Target, an ABM domain-containing protein from Bacteroidales: MIRLNVFVRVNETNREKAIEAAKELTACSLKEEGCIAYDTFESSTRRDVFMICETWQNAEVLAAHEKTAHFAQYVGIIQELAEMKLEKFEF

Starting nanobody: DVQLVESGGGLVQAGGSLRLSCAASGFPFVNEVPYWGRQAPGKGREWVSGIDDDGISRAYASSVKGRFTISRDNAKNTLYLQMNNLKPEDTALYYCARWVEFKDDMIRYWGQGTQVTVSS

The site spans the target's largely helical stretch from Glu66 to Glu80 and a strand from Glu83 to Lys88. All structures here are computer models, and binding effects are predicted from their interfaces rather than measured. Numbering is sequential along each chain. Each variant modifies the best design so far, the incumbent, and is compared with it.

Problem: What do Tyr35Lys in CDR1 and Asp53Gly in CDR2 do?

Solution: Predicted binding is far weaker. Tyr35 touches target Gly76 and hydrogen-bonds to Glu80, while Asp53 pairs its backbone with target Lys67. The variant cannot be placed reliably, so lost ring packing and a looser backbone are only possible causes.

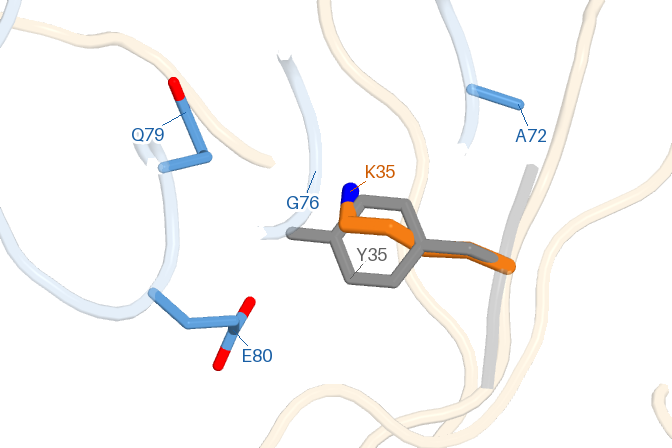
Tyr35Lys, overlaid on the earlier pose near target Gly76 and Glu80, with the old side chain gray, the new orange and target residues blue. The close-ups each come from a single predicted structure, whose polar contacts are dashed; some don't hold up in repeat predictions, and the text doesn't count them.

Problem: How do Val33Ala in CDR1 and Arg108Leu in CDR3 fare?

Solution: They are predicted to be deleterious. Alanine keeps valine's contact with target Lys67 but loses Ala72. Arg108 lies against target Gln79 and salt-bridges Glu80, whereas uncharged leucine only grazes them.

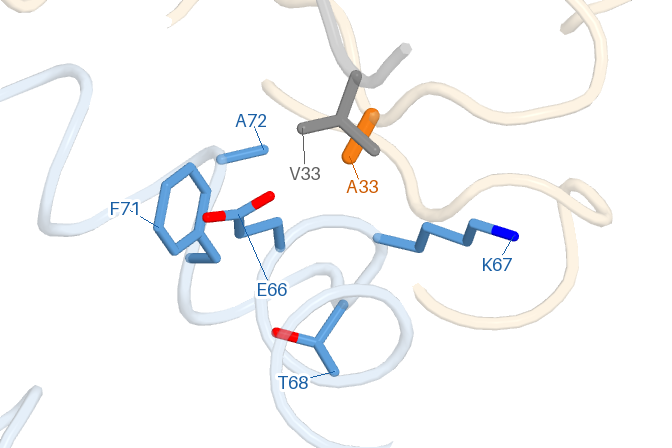
Val33Ala beside target Lys67 and Ala72.

Problem: What follows from Ala97Asn and Ile107Ser in CDR3?

Solution: Predicted binding is weaker. Both original residues make only marginal contact. Asn97 adds a hydrogen bond to target Glu80, and Ser107 has no stable partner. Other binder contacts shift, with Arg45, Asp52 and Trp99 each losing one, which may offset the gains.

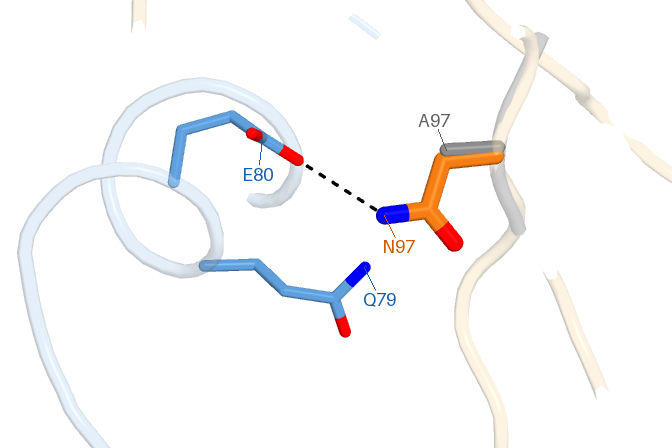
Ala97Asn near target Gln79 and Glu80.

Problem: What about Asp104Thr and Asp105Ser in CDR3?

Solution: The pair is predicted to be deleterious. Position 104 keeps its backbone hydrogen bond to target Leu86, and 105 still skims Met84 and Lys85, so local contacts explain little. Farther away, binder Trp47 loses its hydrogen bond to target Ala72, and binder Asp52 leaves target Thr68.

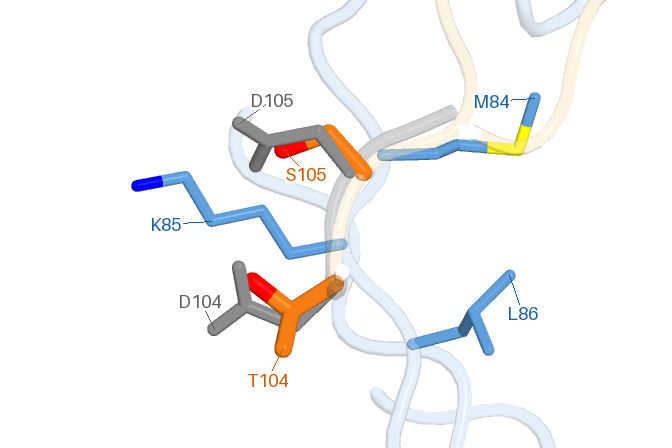
Asp104Thr and Asp105Ser along target Met84, Lys85 and Leu86.

Problem: How do Asn31Asp in CDR1 and Arg58Met in CDR2 compare?

Solution: Predicted binding is stronger, and this variant becomes the incumbent. Asp31 turns a hydrogen bond with target Lys67 into a salt bridge, while Met58 drops a faint contact with target Ala69. Charge pairing is a plausible cause, though neither change is tested alone.

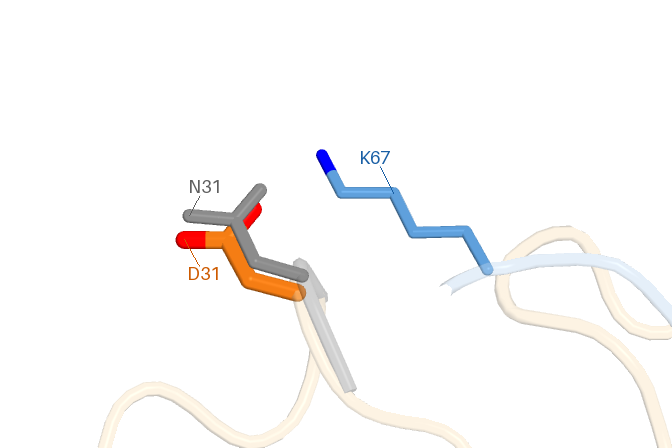
Asn31Asp beside target Lys67.

Problem: What happens with Glu101Val and Arg108Ala in CDR3?

Solution: They are predicted to be strongly deleterious. Valine removes a negative charge near target Glu66, but gives up contact with Leu86 and a salt bridge to Lys88. Alanine still touches target Gln79 but forfeits the bridge to Glu80. These losses probably outweigh any eased repulsion.

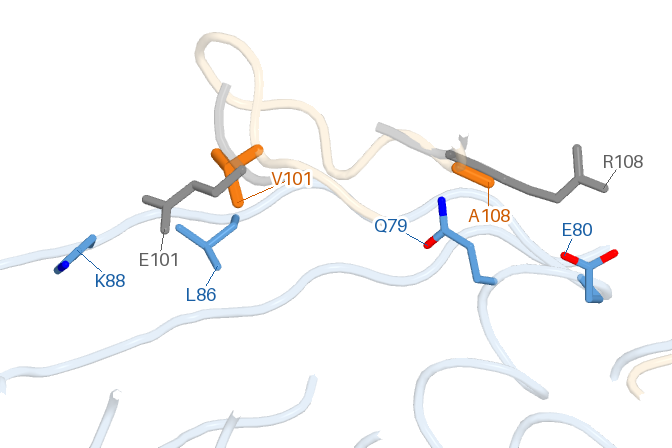
Arg108Ala and Glu101Val with target Gln79, Glu80, Leu86 and Lys88.

Problem: What if CDR2 takes Asp52Tyr and Asp53Tyr?

Solution: Predicted binding is much weaker. The aspartates sit against target Lys67, Thr68 and Ala69. Two large rings may not fit there, although no dependable arrangement emerges to confirm this.

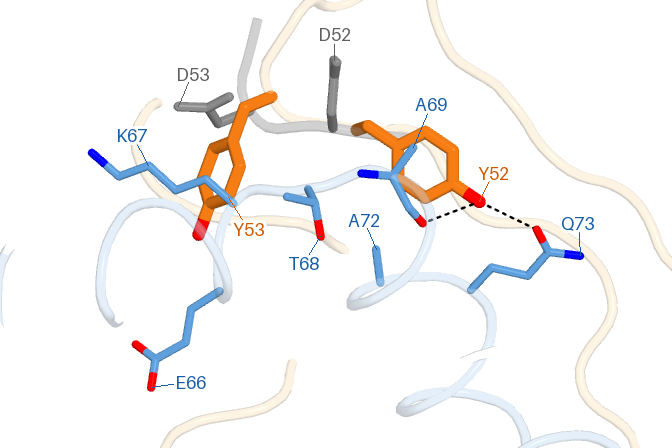
Asp52Tyr and Asp53Tyr near target Lys67, Thr68 and Ala69.

Problem: How does Asp52Asn in CDR2 combine with Glu101Val in CDR3?

Solution: The combination is predicted to be strongly deleterious. Its placement is uncertain, leaving the fate of position 52's contacts with target Thr68 and Ala69 unknown. Valine cannot reproduce the salt bridge to target Lys88, which may contribute.

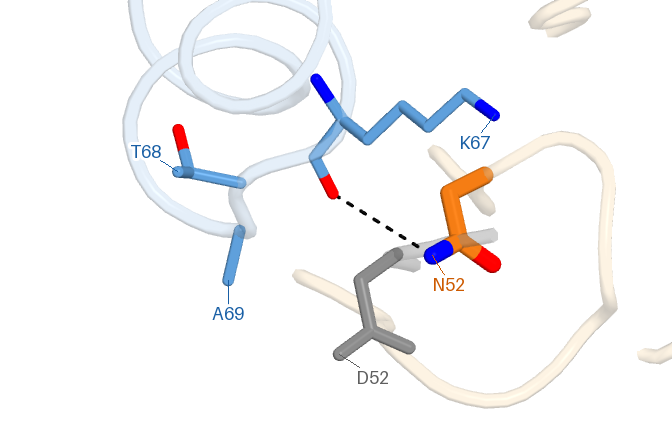
Asp52Asn beside target Lys67, Thr68 and Ala69.

Problem: What do Glu101Asp and Arg108Tyr do in CDR3?

Solution: Far weaker binding is predicted. The shorter Asp101 still bridges to target Lys88, but leaves Leu86 and presses against the like-charged Glu66. Tyr108 retains target Gln79 and loses Glu80. Keeping the charge at 101 does not suffice in this pairing.

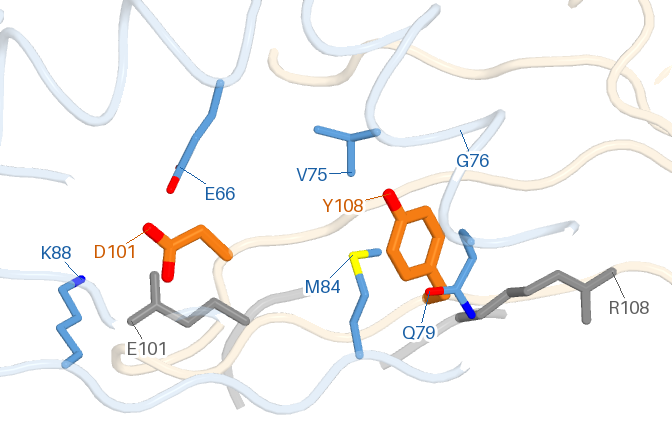
Glu101Asp and Arg108Tyr near target Glu66, Gln79 and Lys88, with the old binder overlaid on the new pose.

Problem: And Asp52Trp in CDR2 with Arg108Ala in CDR3?

Solution: This variant is predicted to be highly deleterious, and its modelled position is unreliable. Tryptophan may crowd target Thr68 and Ala69, where aspartate fits, and alanine cannot pair with target Glu80 as arginine does.

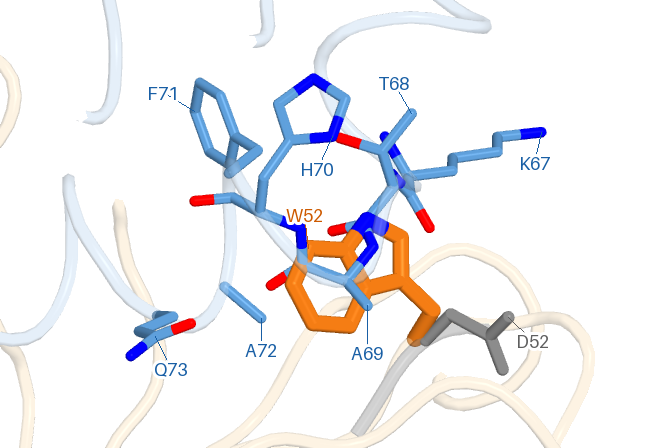
Asp52Trp, overlaid on the earlier pose, near target Thr68 and Ala69.

Problem: What is the effect of Trp99Ile and Asp104Ala in CDR3?

Solution: It is predicted to be roughly neutral, so the incumbent stays. Ile99 keeps target Phe71 and trades Glu66 for Val75 and Gly76. Ala104 loses the backbone bond to target Leu86, and binder Glu101 loses its bridge to target Lys88. Gains on the helix may cancel losses on the strand.

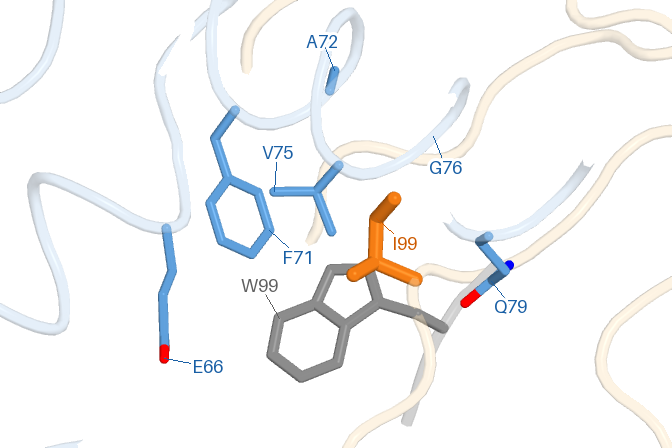
Trp99Ile among target Glu66, Phe71, Val75 and Gly76.

Problem: How do Ile107Ala and Arg108Leu in CDR3 fare?

Solution: Predicted binding is far weaker, and the modelled complex is too uncertain to interpret. Since Ile107 only brushes target Gln79, losing arginine's hold on target Gln79 and Glu80 seems the likelier cause.

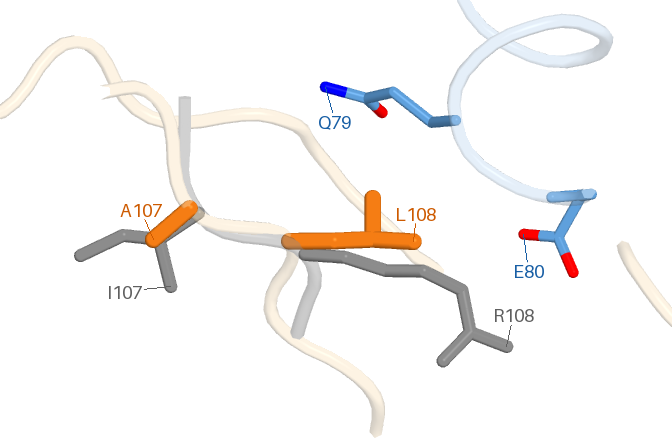
Arg108Leu and Ile107Ala near target Gln79 and Glu80.

Problem: What comes of Asp31Leu in CDR1 and Ala59Ile in CDR2?

Solution: They are predicted to be strongly deleterious. Leucine cannot maintain the salt bridge to target Lys67, and isoleucine adds bulk where alanine meets target Gln73. Without a credible binding geometry, either explanation is tentative.

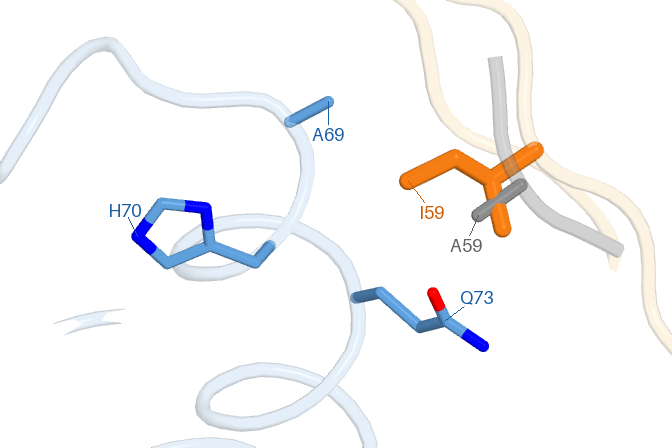
Ala59Ile near target Ala69, His70 and Gln73.

Problem: What if Val33Ala in CDR1 accompanies Asp105Glu in CDR3?

Solution: The pair is predicted to be beneficial and joins the incumbent. Ala33 keeps target Lys67 and loses Ala72. Glu105 gives up the incumbent's salt bridge to target Lys85, merely skimming it and Met84. These contacts do not explain the gain.

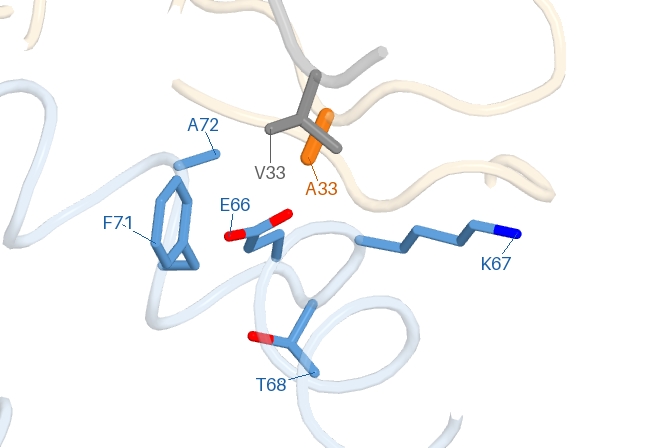
Val33Ala with target Lys67, Phe71 and Ala72.

Problem: How do Tyr35Arg in CDR1 and Arg108Asn in CDR3 compare?

Solution: Predicted binding is weaker. Arg35 still touches target Gly76, but hydrogen-bonds to Gln79 instead of Glu80. Asn108 offers target Glu80 a hydrogen bond in place of a salt bridge. Together they probably loosen the hold on that carboxylate.

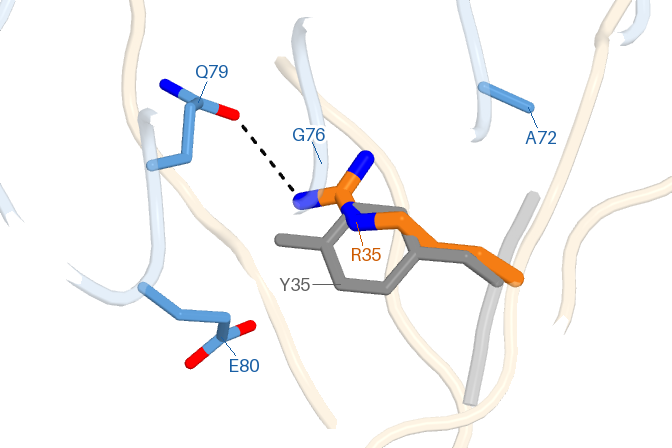
Tyr35Arg beside target Gly76, Gln79 and Glu80.

Problem: What do Glu101Val and Arg108Ala do in the present incumbent's CDR3?

Solution: Again they are predicted to be strongly deleterious. This time packing on both target Leu86 and Gln79 survives, yet the salt bridges to target Lys88 and Glu80 vanish. That suggests packing alone cannot replace these charged side chains.

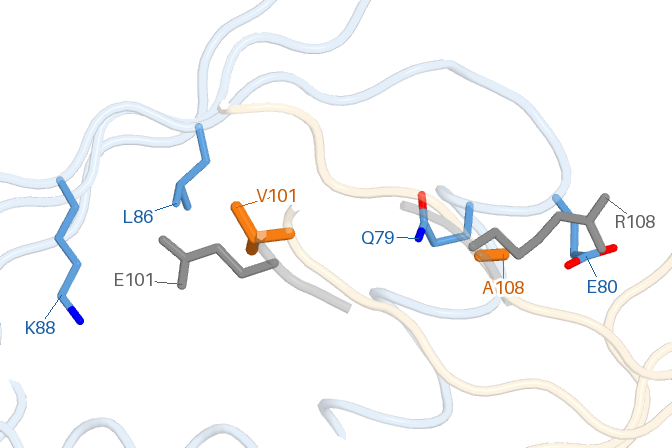
Arg108Ala and Glu101Val near target Gln79, Glu80, Leu86 and Lys88.

Problem: What results from Asp52Asn in CDR2 with Trp99Ile in CDR3?

Solution: Stronger binding is predicted, and both changes are kept. Asn52 preserves contact with target Thr68 and Ala69. Ile99 leaves target Glu66 and covers Phe71, Ala72, Val75 and Gly76, while binder Arg98 gains a backbone hydrogen bond to target Gln79. A compact, branched side chain may suit this nonpolar patch, here with the strand contacts intact, though its effect is not isolated.

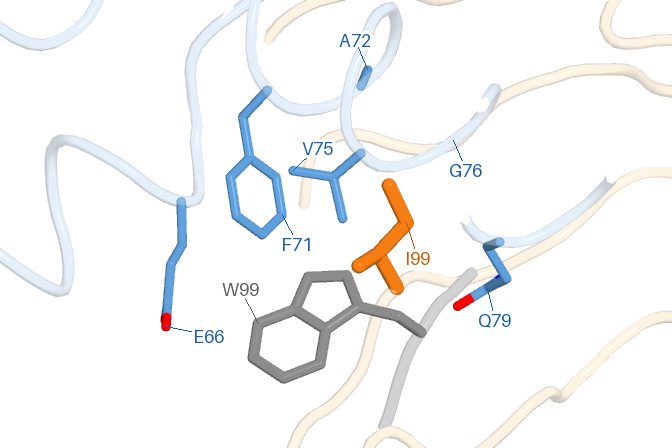
Trp99Ile against target Phe71, Ala72, Val75 and Gly76.

This last variant is the best overall, with far stronger predicted binding than the start. It carries Asn31Asp, Val33Ala, Asp52Asn, Arg58Met, Trp99Ile and Asp105Glu.

Final nanobody: DVQLVESGGGLVQAGGSLRLSCAASGFPFVDEAPYWGRQAPGKGREWVSGINDDGISMAYASSVKGRFTISRDNAKNTLYLQMNNLKPEDTALYYCARIVEFKDEMIRYWGQGTQVTVSS

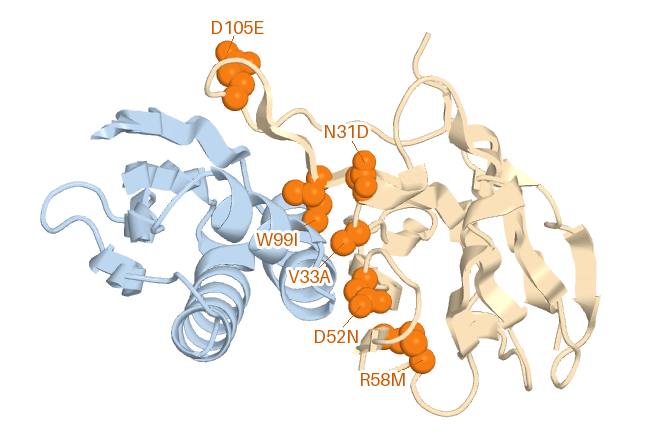
The final complex, with the target pale blue, the binder pale orange and changed side chains as orange spheres.

The predictions favor a binder that answers the target's lysines with acids: Asp31 for target Lys67 and Glu101 for target Lys88. Around target Glu80 they favor the hydrogen-bonding rings of binder Tyr35 and Tyr95, alongside framework Arg45. Every variant replacing binder Arg108 has weaker predicted binding, although in the final model this arginine bonds to the backbone of target Gln79 and Ala82 instead of bridging to Glu80.

The favored design covers the helix with hydrophobic Ile99 and framework Trp47, and holds the strand through Met106 and the backbone of Asp104. At binder position 52, a modest polar residue, aspartate or asparagine, appears to fit. Because all changes come in pairs, single-position preferences remain inferences, but the predictions argue against bulky side chains at binder positions 52, 53 and 59, basic replacements for Tyr35, and nonpolar ones at 31, 101 or 108.